Scientist: The target is a lactococcin 972 family bacteriocin, an antibacterial protein, from Agromyces atrinae; the stretch we have may be only one domain. The binder is a nanobody. Residue numbers simply count along each chain.

Target sequence: MKRKNSARAAAIATVTAALLLGGSGAAHAVTEYPEGGVWTYGVYEPGSTPYAYSTYKHSYKTHGSSVRTTSGILYRSPDKAPGQTAHVEEATGYLNNKFFYRVNG

Starting nanobody: QVQLVETGGGLVQPGGSLKLSCAASGSISSRSSVGWYRQAPGKQRELVATMGRGGRIISEDSVKGRFTISRDNAKNTVYLQMNSLKPEDTAVYYCNAENYSVSGTEYWGQGTQVTVSS

Here is the predicted structure of the unmutated complex.
């Protein structure tokens, strides 16, 4: 089995805050189920600062999540054991965030 | 270097309440998320609740409405208020802190036992 980087499902760029909310604060979460896990990601805005997040849980494989913010920097969760929740979030802009999950065997 | 120490566990009857505390030795970065996990015998360690740097809370469905995570940055302490406890909440509860960076770093406490039993 080839190890896939988290980018396969996350290659779908999500424009969440502006499209879902018409340019208002909080973005709705998107939930998908890649590779048998539960993946939730989006942008939320506590106060005046948007945060991009990526949350992934796989019940029987080591896994993780990441976000690339509008600055282009990739932020990673720690690698998490099966059954644990991988989560990462970081302050960013509303558009052109990238969201990732990863499954490691 | 951060050490996390949980307190507040114990034996409680069904329907009771406990408040867990997690004291950190050293500053938990404002970039950290904090959380509580639990592990019952023979089960995987699972998320109970986590609070992200921006304050977003993710909770396991079975504890929503019953358990509340909070943090006091001035006291470098994370809390878990557990209400309406059930026997299935019996587990060792672990405090966790995670710094998000290009490599990701996490810290765990040693755990505190919570037992819900009549």
């Amino acid at each position: 089995m080839k190890r896939k980087n988290s980018a396969r499902a996350a290659a779908i760029a999500t424009v969440t805050a502006a499209l879902l909310l018409g340019g208002s604060g909080a973005a709705h979460a998107v939930t998908e189920y890649p590779e048998g896990g539960v993946w939730t990601y989006g942008v939320y805005e506590p106060g005046s600062t948007p945060y991009a997040y990526s949350t992934y849980k796989h019940s029987y494989k080591t896994h993780g999540s990441s976000v690339r913010t509008t600055s282009g920097i990739l932020y990673r969760s720690p690698d998490k054991a099966p059954g644990q929740t991988a989560h990462v979030e970081e302050a960013t802009g509303y558009l052109n965030n990238k969201f990732f999950y990863r499954v490691n065997g | 270097q951060v050490q996390l120490v949980e307190t507040g566990g114990g034996l409680v009857q069904p329907g009771g309440s406990l408040k867990l505390s997690c004291a950190a030795s050293g500053s938990i970065s404002s970039r950290s998320s904090v959380g509580w996990y639990r592990q019952a015998p023979g089960k995987q360690r699972e998320l109970v609740a986590t609070m992200g740097r921006g304050g977003r809370i993710i909770s396991e469905d079975s504890v929503k409405g019953r358990f509340t995570i909070s943090r006091d940055n001035a006291k470098n302490t994370v809390y878990l208020q557990m209400n309406s406890l059930k026997p299935e909440d019996t587990a060792v509860y672990y405090c966790n802190a995670e710094n998000y960076s290009v490599s990701g770093t996490e810290y765990w406490g040693q755990g505190t036992q919570v037992t819900v039993s009549s």

How does the starting design sit?

Colleague: First, a caution: all the structures and outcomes here are computed, and none of these proteins has been made or tested. In the model, the second and third binding loops (CDR2 and CDR3) do most of the work. In CDR2, the binder's Arg53 pairs with the target's Glu90, Arg56 lies on Tyr44 and Tyr53, and Ile58 meets Thr55 and His87. In CDR3, Glu98 and Glu106 both form salt bridges with the target's Lys80, while Tyr100 covers Ser77, Pro78, His87 and Val88. Framework residues Tyr37, Gln44 and Leu47 touch the loop around Pro82 to Thr85.

Scientist: The first step pairs two CDR2 replacements, G52K and R56V. Gly52 only grazes the target's Glu89; Arg56 rests on Tyr44 and Tyr53, with a backbone hydrogen bond to Tyr44. What is predicted?

Colleague: The pair is expected to hurt, so the starting design remains the reference. The model no longer settles on a clear docking, so there are no new contacts to read. Valine is smaller than arginine and may cover the two tyrosines less well, but lysine at 52 could equally be at fault.

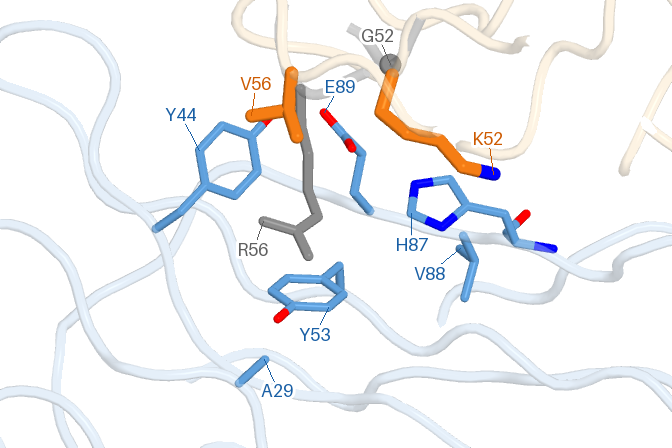
R56V and G52K, old side chains gray and new ones orange, near target residues in blue including Tyr44, Tyr53 and Glu89, with the variant laid onto the earlier design's pose. These views use one predicted model apiece and draw its polar contacts as dashes; the text goes by what most predictions agree on, which may be fewer bonds.

Scientist: Next, S103L in CDR3. Ser103 has no steady contact with the target. Does a larger, greasy side chain there matter?

Colleague: Hardly: predicted binding is about the same, and the reference stands. Leu103 just brushes the target's Arg76, while Gly54 loses its backbone hydrogen bond to Tyr44. The new side chain probably finds too little surface to count.

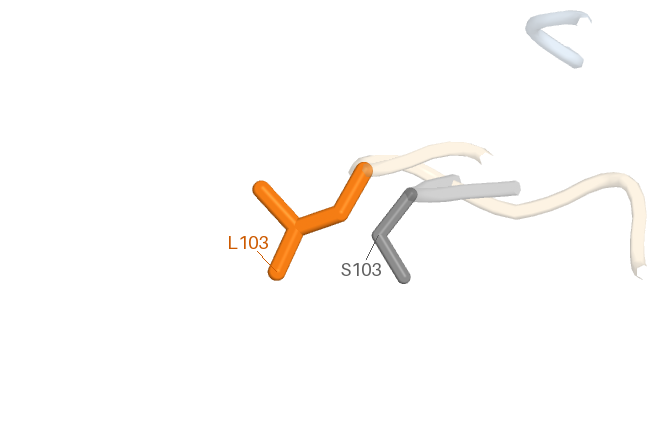
S103L in close-up, with no target residue near enough to be drawn.

Scientist: This step makes two CDR3 replacements, E98D and Y100L. Glu98 touches the target's Pro78 and pairs with Lys80. Tyr100 covers Ser77, Pro78, His87 and Val88, and its side chain hydrogen-bonds to the backbone of His87. What happens?

Colleague: The double variant is expected to be a far stronger binder, and both replacements carry forward into the reference. Asp98 keeps the contact with Pro78 and the salt bridge to Lys80, but Leu100 touches only Val88. Elsewhere, Gln44 gains a hydrogen bond to the backbone of Pro82 and Leu47 comes off Thr85. These contacts don't explain so large a gain, nor show which replacement brings it.

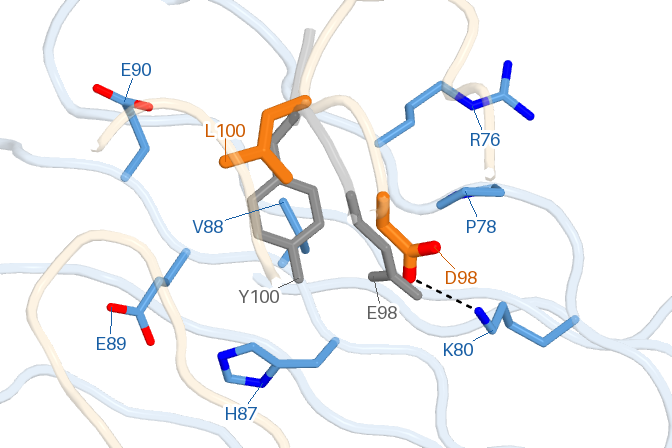
Y100L and E98D, with target residues including Pro78, Lys80, His87 and Val88.

Scientist: Now R56K in CDR2 with V102I in CDR3. In this reference Arg56 still lies on Tyr44 and Tyr53, and hydrogen-bonds to both. Val102 only skims Arg76. Does keeping the positive charge at 56 suffice?

Colleague: Apparently not. This is expected to be a much weaker binder, and the reference is unchanged. The predicted docking becomes uncertain for both residues. Lysine keeps the charge but has a slimmer end than arginine, so it may cover the tyrosines less well; V102I can't be ruled out as a contributor.

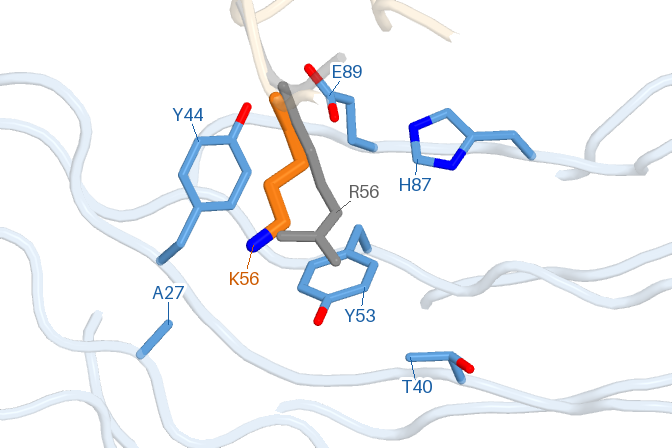
R56K, with target residues including Tyr44, Tyr53 and Glu89.

Scientist: Two CDR2 replacements again, G54S and R56L. Gly54 makes a backbone hydrogen bond to the target's Glu89, and Arg56 has the contacts we just described. What does the pair do?

Colleague: It is expected to help, plainly though not hugely, and both replacements join the reference. Ser54 keeps the backbone bond to Glu89, adds a hydrogen bond to that residue, and rests on Tyr44 and Tyr51. Leu56 stays on Tyr44 and Tyr53 without arginine's hydrogen bonds. A greasy side chain probably suits those two rings, but the gain can't be divided between the replacements.

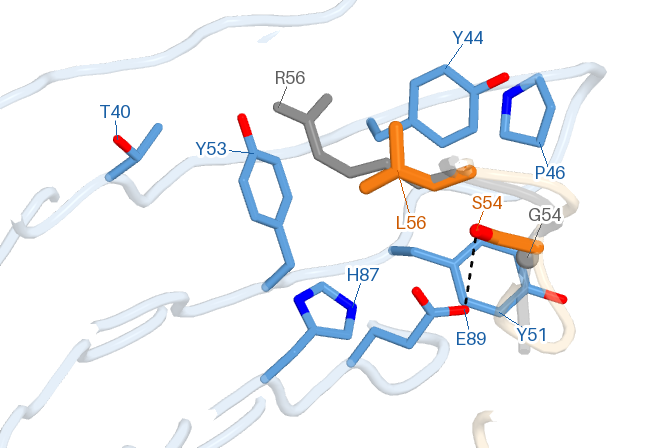
R56L and G54S, with target residues including Tyr44, Tyr51, Tyr53 and Glu89.

Scientist: A single replacement now: L100Y, which restores the original tyrosine. Leu100 touches only the target's Val88. Does tyrosine do better beside Asp98?

Colleague: Yes, it is expected to be a stronger binder, and Tyr100 enters the reference. The ring spreads over His87, Val88 and Glu89, probably because it is broad and aromatic where leucine is compact. This also suggests that E98D, rather than Y100L, brought the earlier large gain, though the surroundings have changed since.

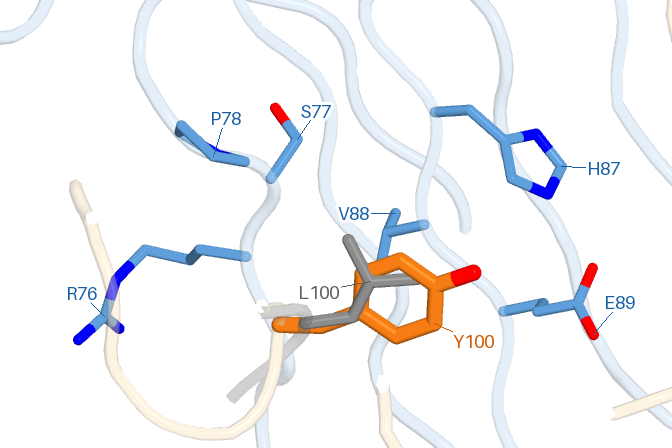
L100Y, with target residues including His87, Val88 and Glu89.

Scientist: This step joins R53F in CDR2 to N96Q in CDR3. Arg53 lies on Tyr51, makes a backbone hydrogen bond to Glu89 and pairs with Glu90. Asn96 just reaches Lys80. Can an aromatic ring replace the charge?

Colleague: Not well, it seems: the pair is expected to hurt, and the reference holds. Phe53 touches Tyr51, Glu89 and Glu90 and keeps the backbone bond, but has no charge to offer Glu90. That loss is the likely reason. Gln96 touches Lys80 as lightly as before, and Arg31 loses its contact with Tyr75.

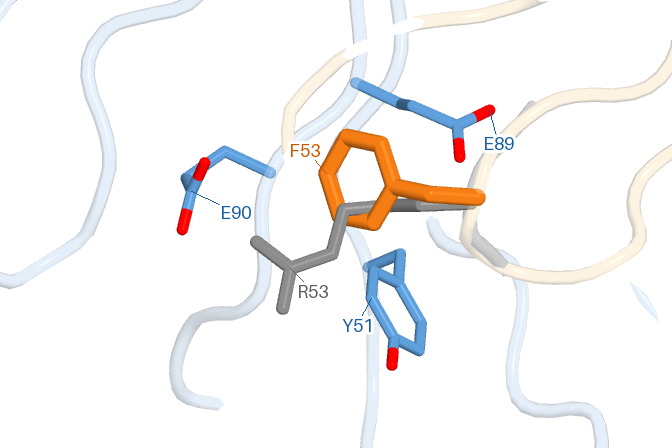
R53F, with target residues Tyr51, Glu89 and Glu90.

Scientist: Next come S33G in CDR1 and G52K in CDR2. Ser33 lightly touches the target's His87, and Gly52 lightly touches Glu89. Lysine could in principle pair with that glutamate. Does it?

Colleague: The model shows no such pairing. Predicted binding falls sharply, the reference stays, and the docking is no longer clear at either position. Since lysine's charge should suit Glu89, its bulk in place of glycine may be the trouble, but S33G changes at the same time.

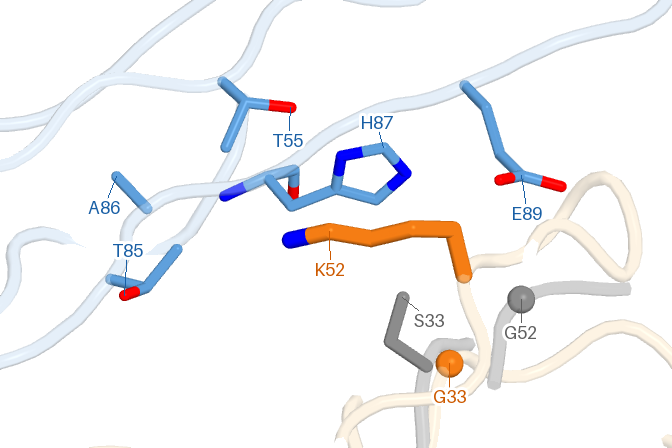
G52K and S33G, laid onto the earlier design's pose, with target residues including Thr55, His87 and Glu89.

Scientist: Two more in CDR2: G52V and S54K. Gly52 grazes Glu89, while Ser54 rests on Tyr44 and Tyr51 and hydrogen-bonds to Glu89 through both backbone and side chain. What is the outcome?

Colleague: A much weaker binder is expected, so neither is kept. Again, the model finds no dependable docking. Both side chains are much larger than those they replace, so crowding is a fair guess, though the step can't say at which position.

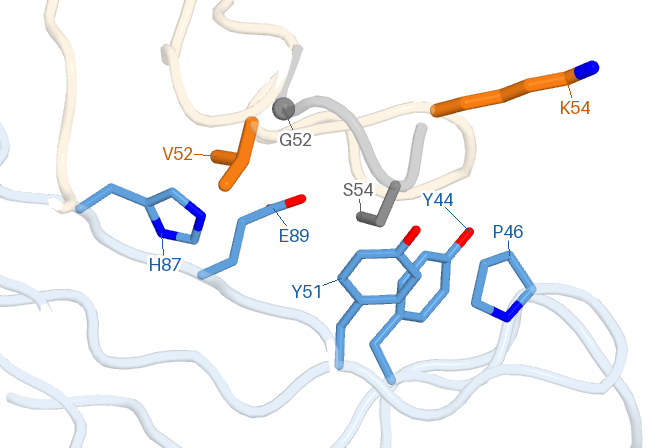
S54K and G52V, laid onto the earlier design's pose, with target residues including Tyr44, Tyr51 and Glu89.

Scientist: Now S54A with G104Y in CDR3. Ser54 has the contacts just listed; Gly104 lightly touches Ser77 and Pro78. Is serine's hydroxyl essential?

Colleague: It doesn't look essential: predicted binding is roughly level, and the reference is kept. Ala54 rests on Pro46 and Tyr51 and retains the backbone bond to Glu89. Tyr104 lies against Arg76. Small gains around Arg53, Leu56 and Ile58 may offset the lost side-chain hydrogen bond.

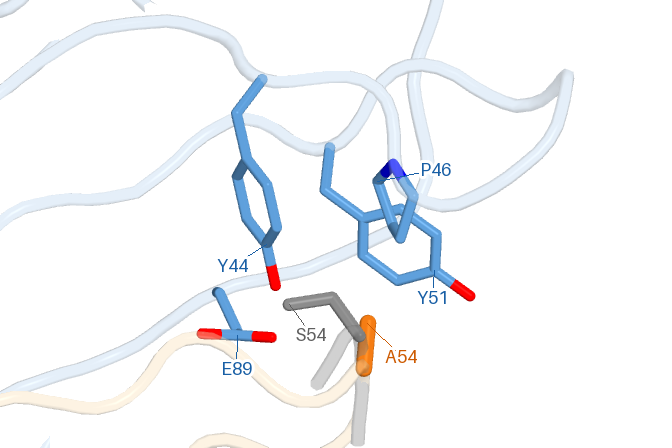
S54A, with target residues Tyr44, Pro46, Tyr51 and Glu89.

Scientist: The same CDR2 turn again, with S54N and G55L. Ser54 is as before, and Gly55 lightly touches Tyr44. Asparagine is polar too, so how does it fare?

Colleague: This pair is expected to hurt badly, and the reference doesn't move. Asn54 touches Tyr44, Pro46 and Tyr51 and hydrogen-bonds to Glu89, but the backbone bond is gone. Leu55 finds no lasting contact. Gln44, Leu47 and Ile58 each lose a contact as well, so the added bulk may be disturbing the neighbours.

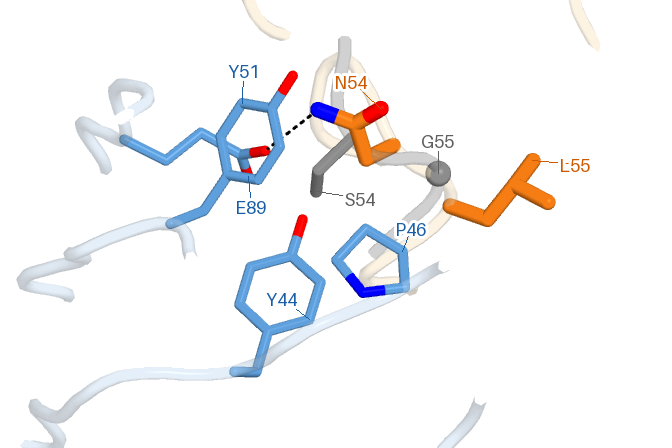
S54N and G55L, with target residues Tyr44, Pro46, Tyr51 and Glu89.

Scientist: S54F comes with S103A. Ser54 sits by two target tyrosines, and Ser103 skims Arg76 and Ser77. Does an aromatic ring at 54 help?

Colleague: No; the variant is expected to be a far weaker binder, and the reference remains. No trustworthy docking emerges. Phenylalanine is much bulkier than serine and can't hydrogen-bond to Glu89 through its side chain, so it is the likelier culprit, but S103A isn't excluded.

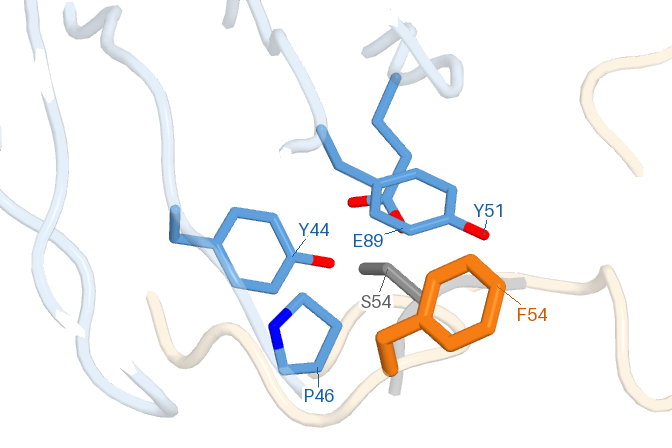
S54F, with target residues Tyr44, Pro46, Tyr51 and Glu89.

Scientist: Y100L returns, this time with S103G. Tyr100 covers His87, Val88 and Glu89; Ser103 has only its faint touches. What now?

Colleague: Weaker binding is predicted, and Tyr100 stays in the reference. Leu100 is back to Val88 alone, and Gly103 touches nothing steadily. Losing the broad ring is the likely cause, in line with the gain when tyrosine came back, though S103G may add to it.

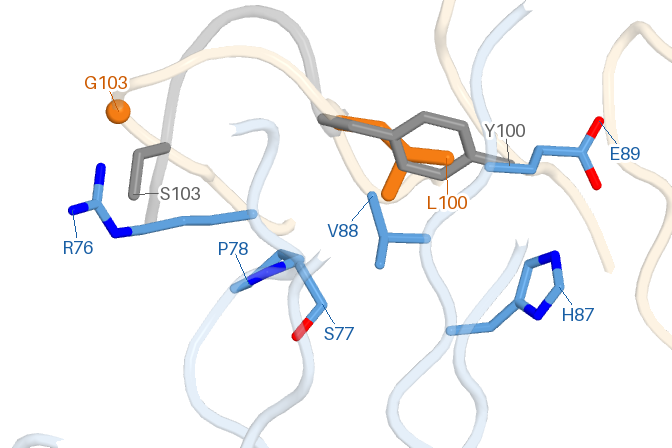
Y100L and S103G, with target residues including Arg76, His87, Val88 and Glu89.

Scientist: One replacement in CDR2: I58P. Ile58 rests on the target's His87. Can proline take its place?

Colleague: The prediction says no, by a wide margin, and the reference is unchanged. The docking is lost from the model. Proline is smaller and more rigid than isoleucine, which may spoil both the contact and the loop's shape.

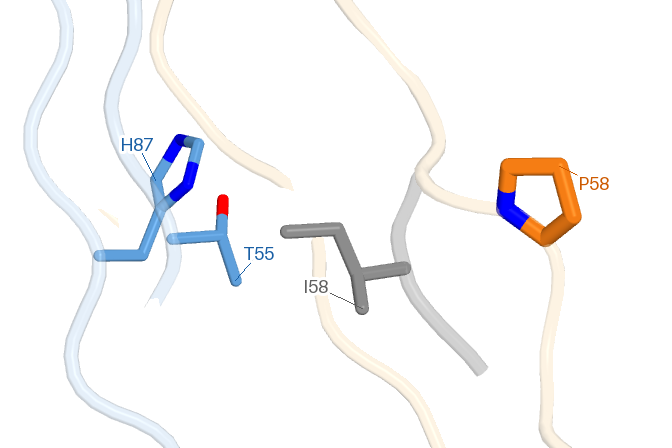
I58P, laid onto the earlier design's pose, with target residues Thr55 and His87.

Scientist: Then L56K with G104F. Leu56 lies on Tyr44 and Tyr53; Gly104 grazes Ser77 and Pro78. What follows?

Colleague: Much weaker binding is expected, so both are dropped. The model gives no reliable contacts. Lysine puts a charge where leucine offered a greasy surface, which probably matters, but G104F is untested alone.

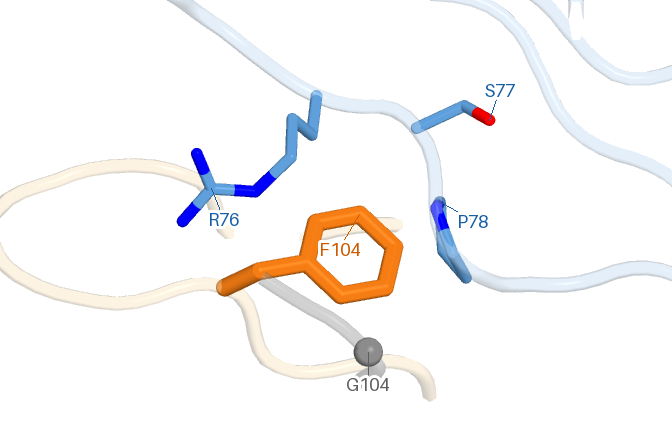
G104F, laid onto the earlier design's pose, with target residues Arg76, Ser77 and Pro78.

Scientist: D98A stands alone. Asp98 touches Pro78 and pairs with Lys80. Glu106 also pairs with that lysine, so is Asp98 spare?

Colleague: Far from it: the replacement is expected to hurt severely, and Asp98 is retained. Ala98 still touches Pro78, but its salt bridge is gone, the likely main cause. Arg31 also leaves Tyr75 and Glu90. New contacts from Tyr37, Gln44 and Tyr100 evidently don't compensate.

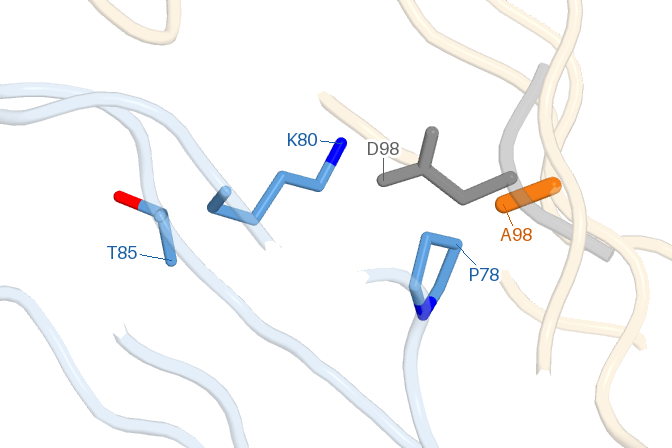
D98A, with target residues Pro78, Lys80 and Thr85.

Scientist: So which design ends up best?

Colleague: The current reference, which differs from the start by G54S, R56L and E98D, with Tyr100 back in place. It is predicted to bind far more strongly than the start.

Final nanobody: QVQLVETGGGLVQPGGSLKLSCAASGSISSRSSVGWYRQAPGKQRELVATMGRSGLIISEDSVKGRFTISRDNAKNTVYLQMNSLKPEDTAVYYCNADNYSVSGTEYWGQGTQVTVSS

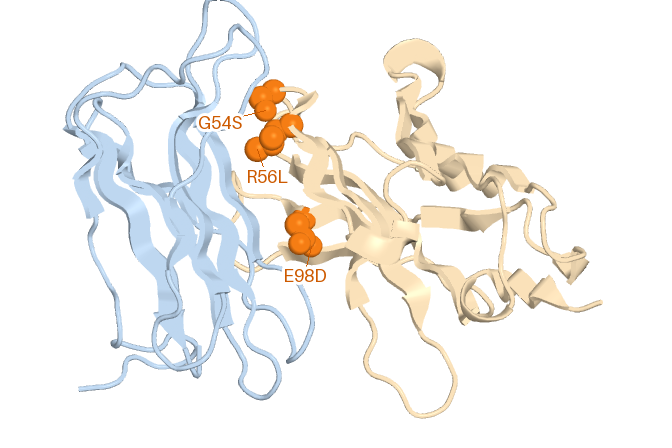
The whole final complex, target pale blue and binder pale orange, with the side chains that differ from the start as orange spheres.

Scientist: What does this target want from a binder?

Colleague: The predictions favor an acid at 98 to meet Lys80. Aspartate looks better than glutamate, though that comparison came with a change at 100, where a broad tyrosine beats leucine over His87 and Val88. Arginine suits 53, facing Glu90. At 56, leucine fits against Tyr44 and Tyr53; lysine fails in two pairings. Position 54 favors something small: serine and alanine look similar, while lysine, asparagine and phenylalanine all do badly, each alongside another replacement. Keep isoleucine at 58 and avoid proline. Leave Gly52 alone, since every pair that enlarges it is predicted to lose. Position 103 has little to offer. Glu106 also pairs with Lys80, but was never varied, so its importance is only inferred.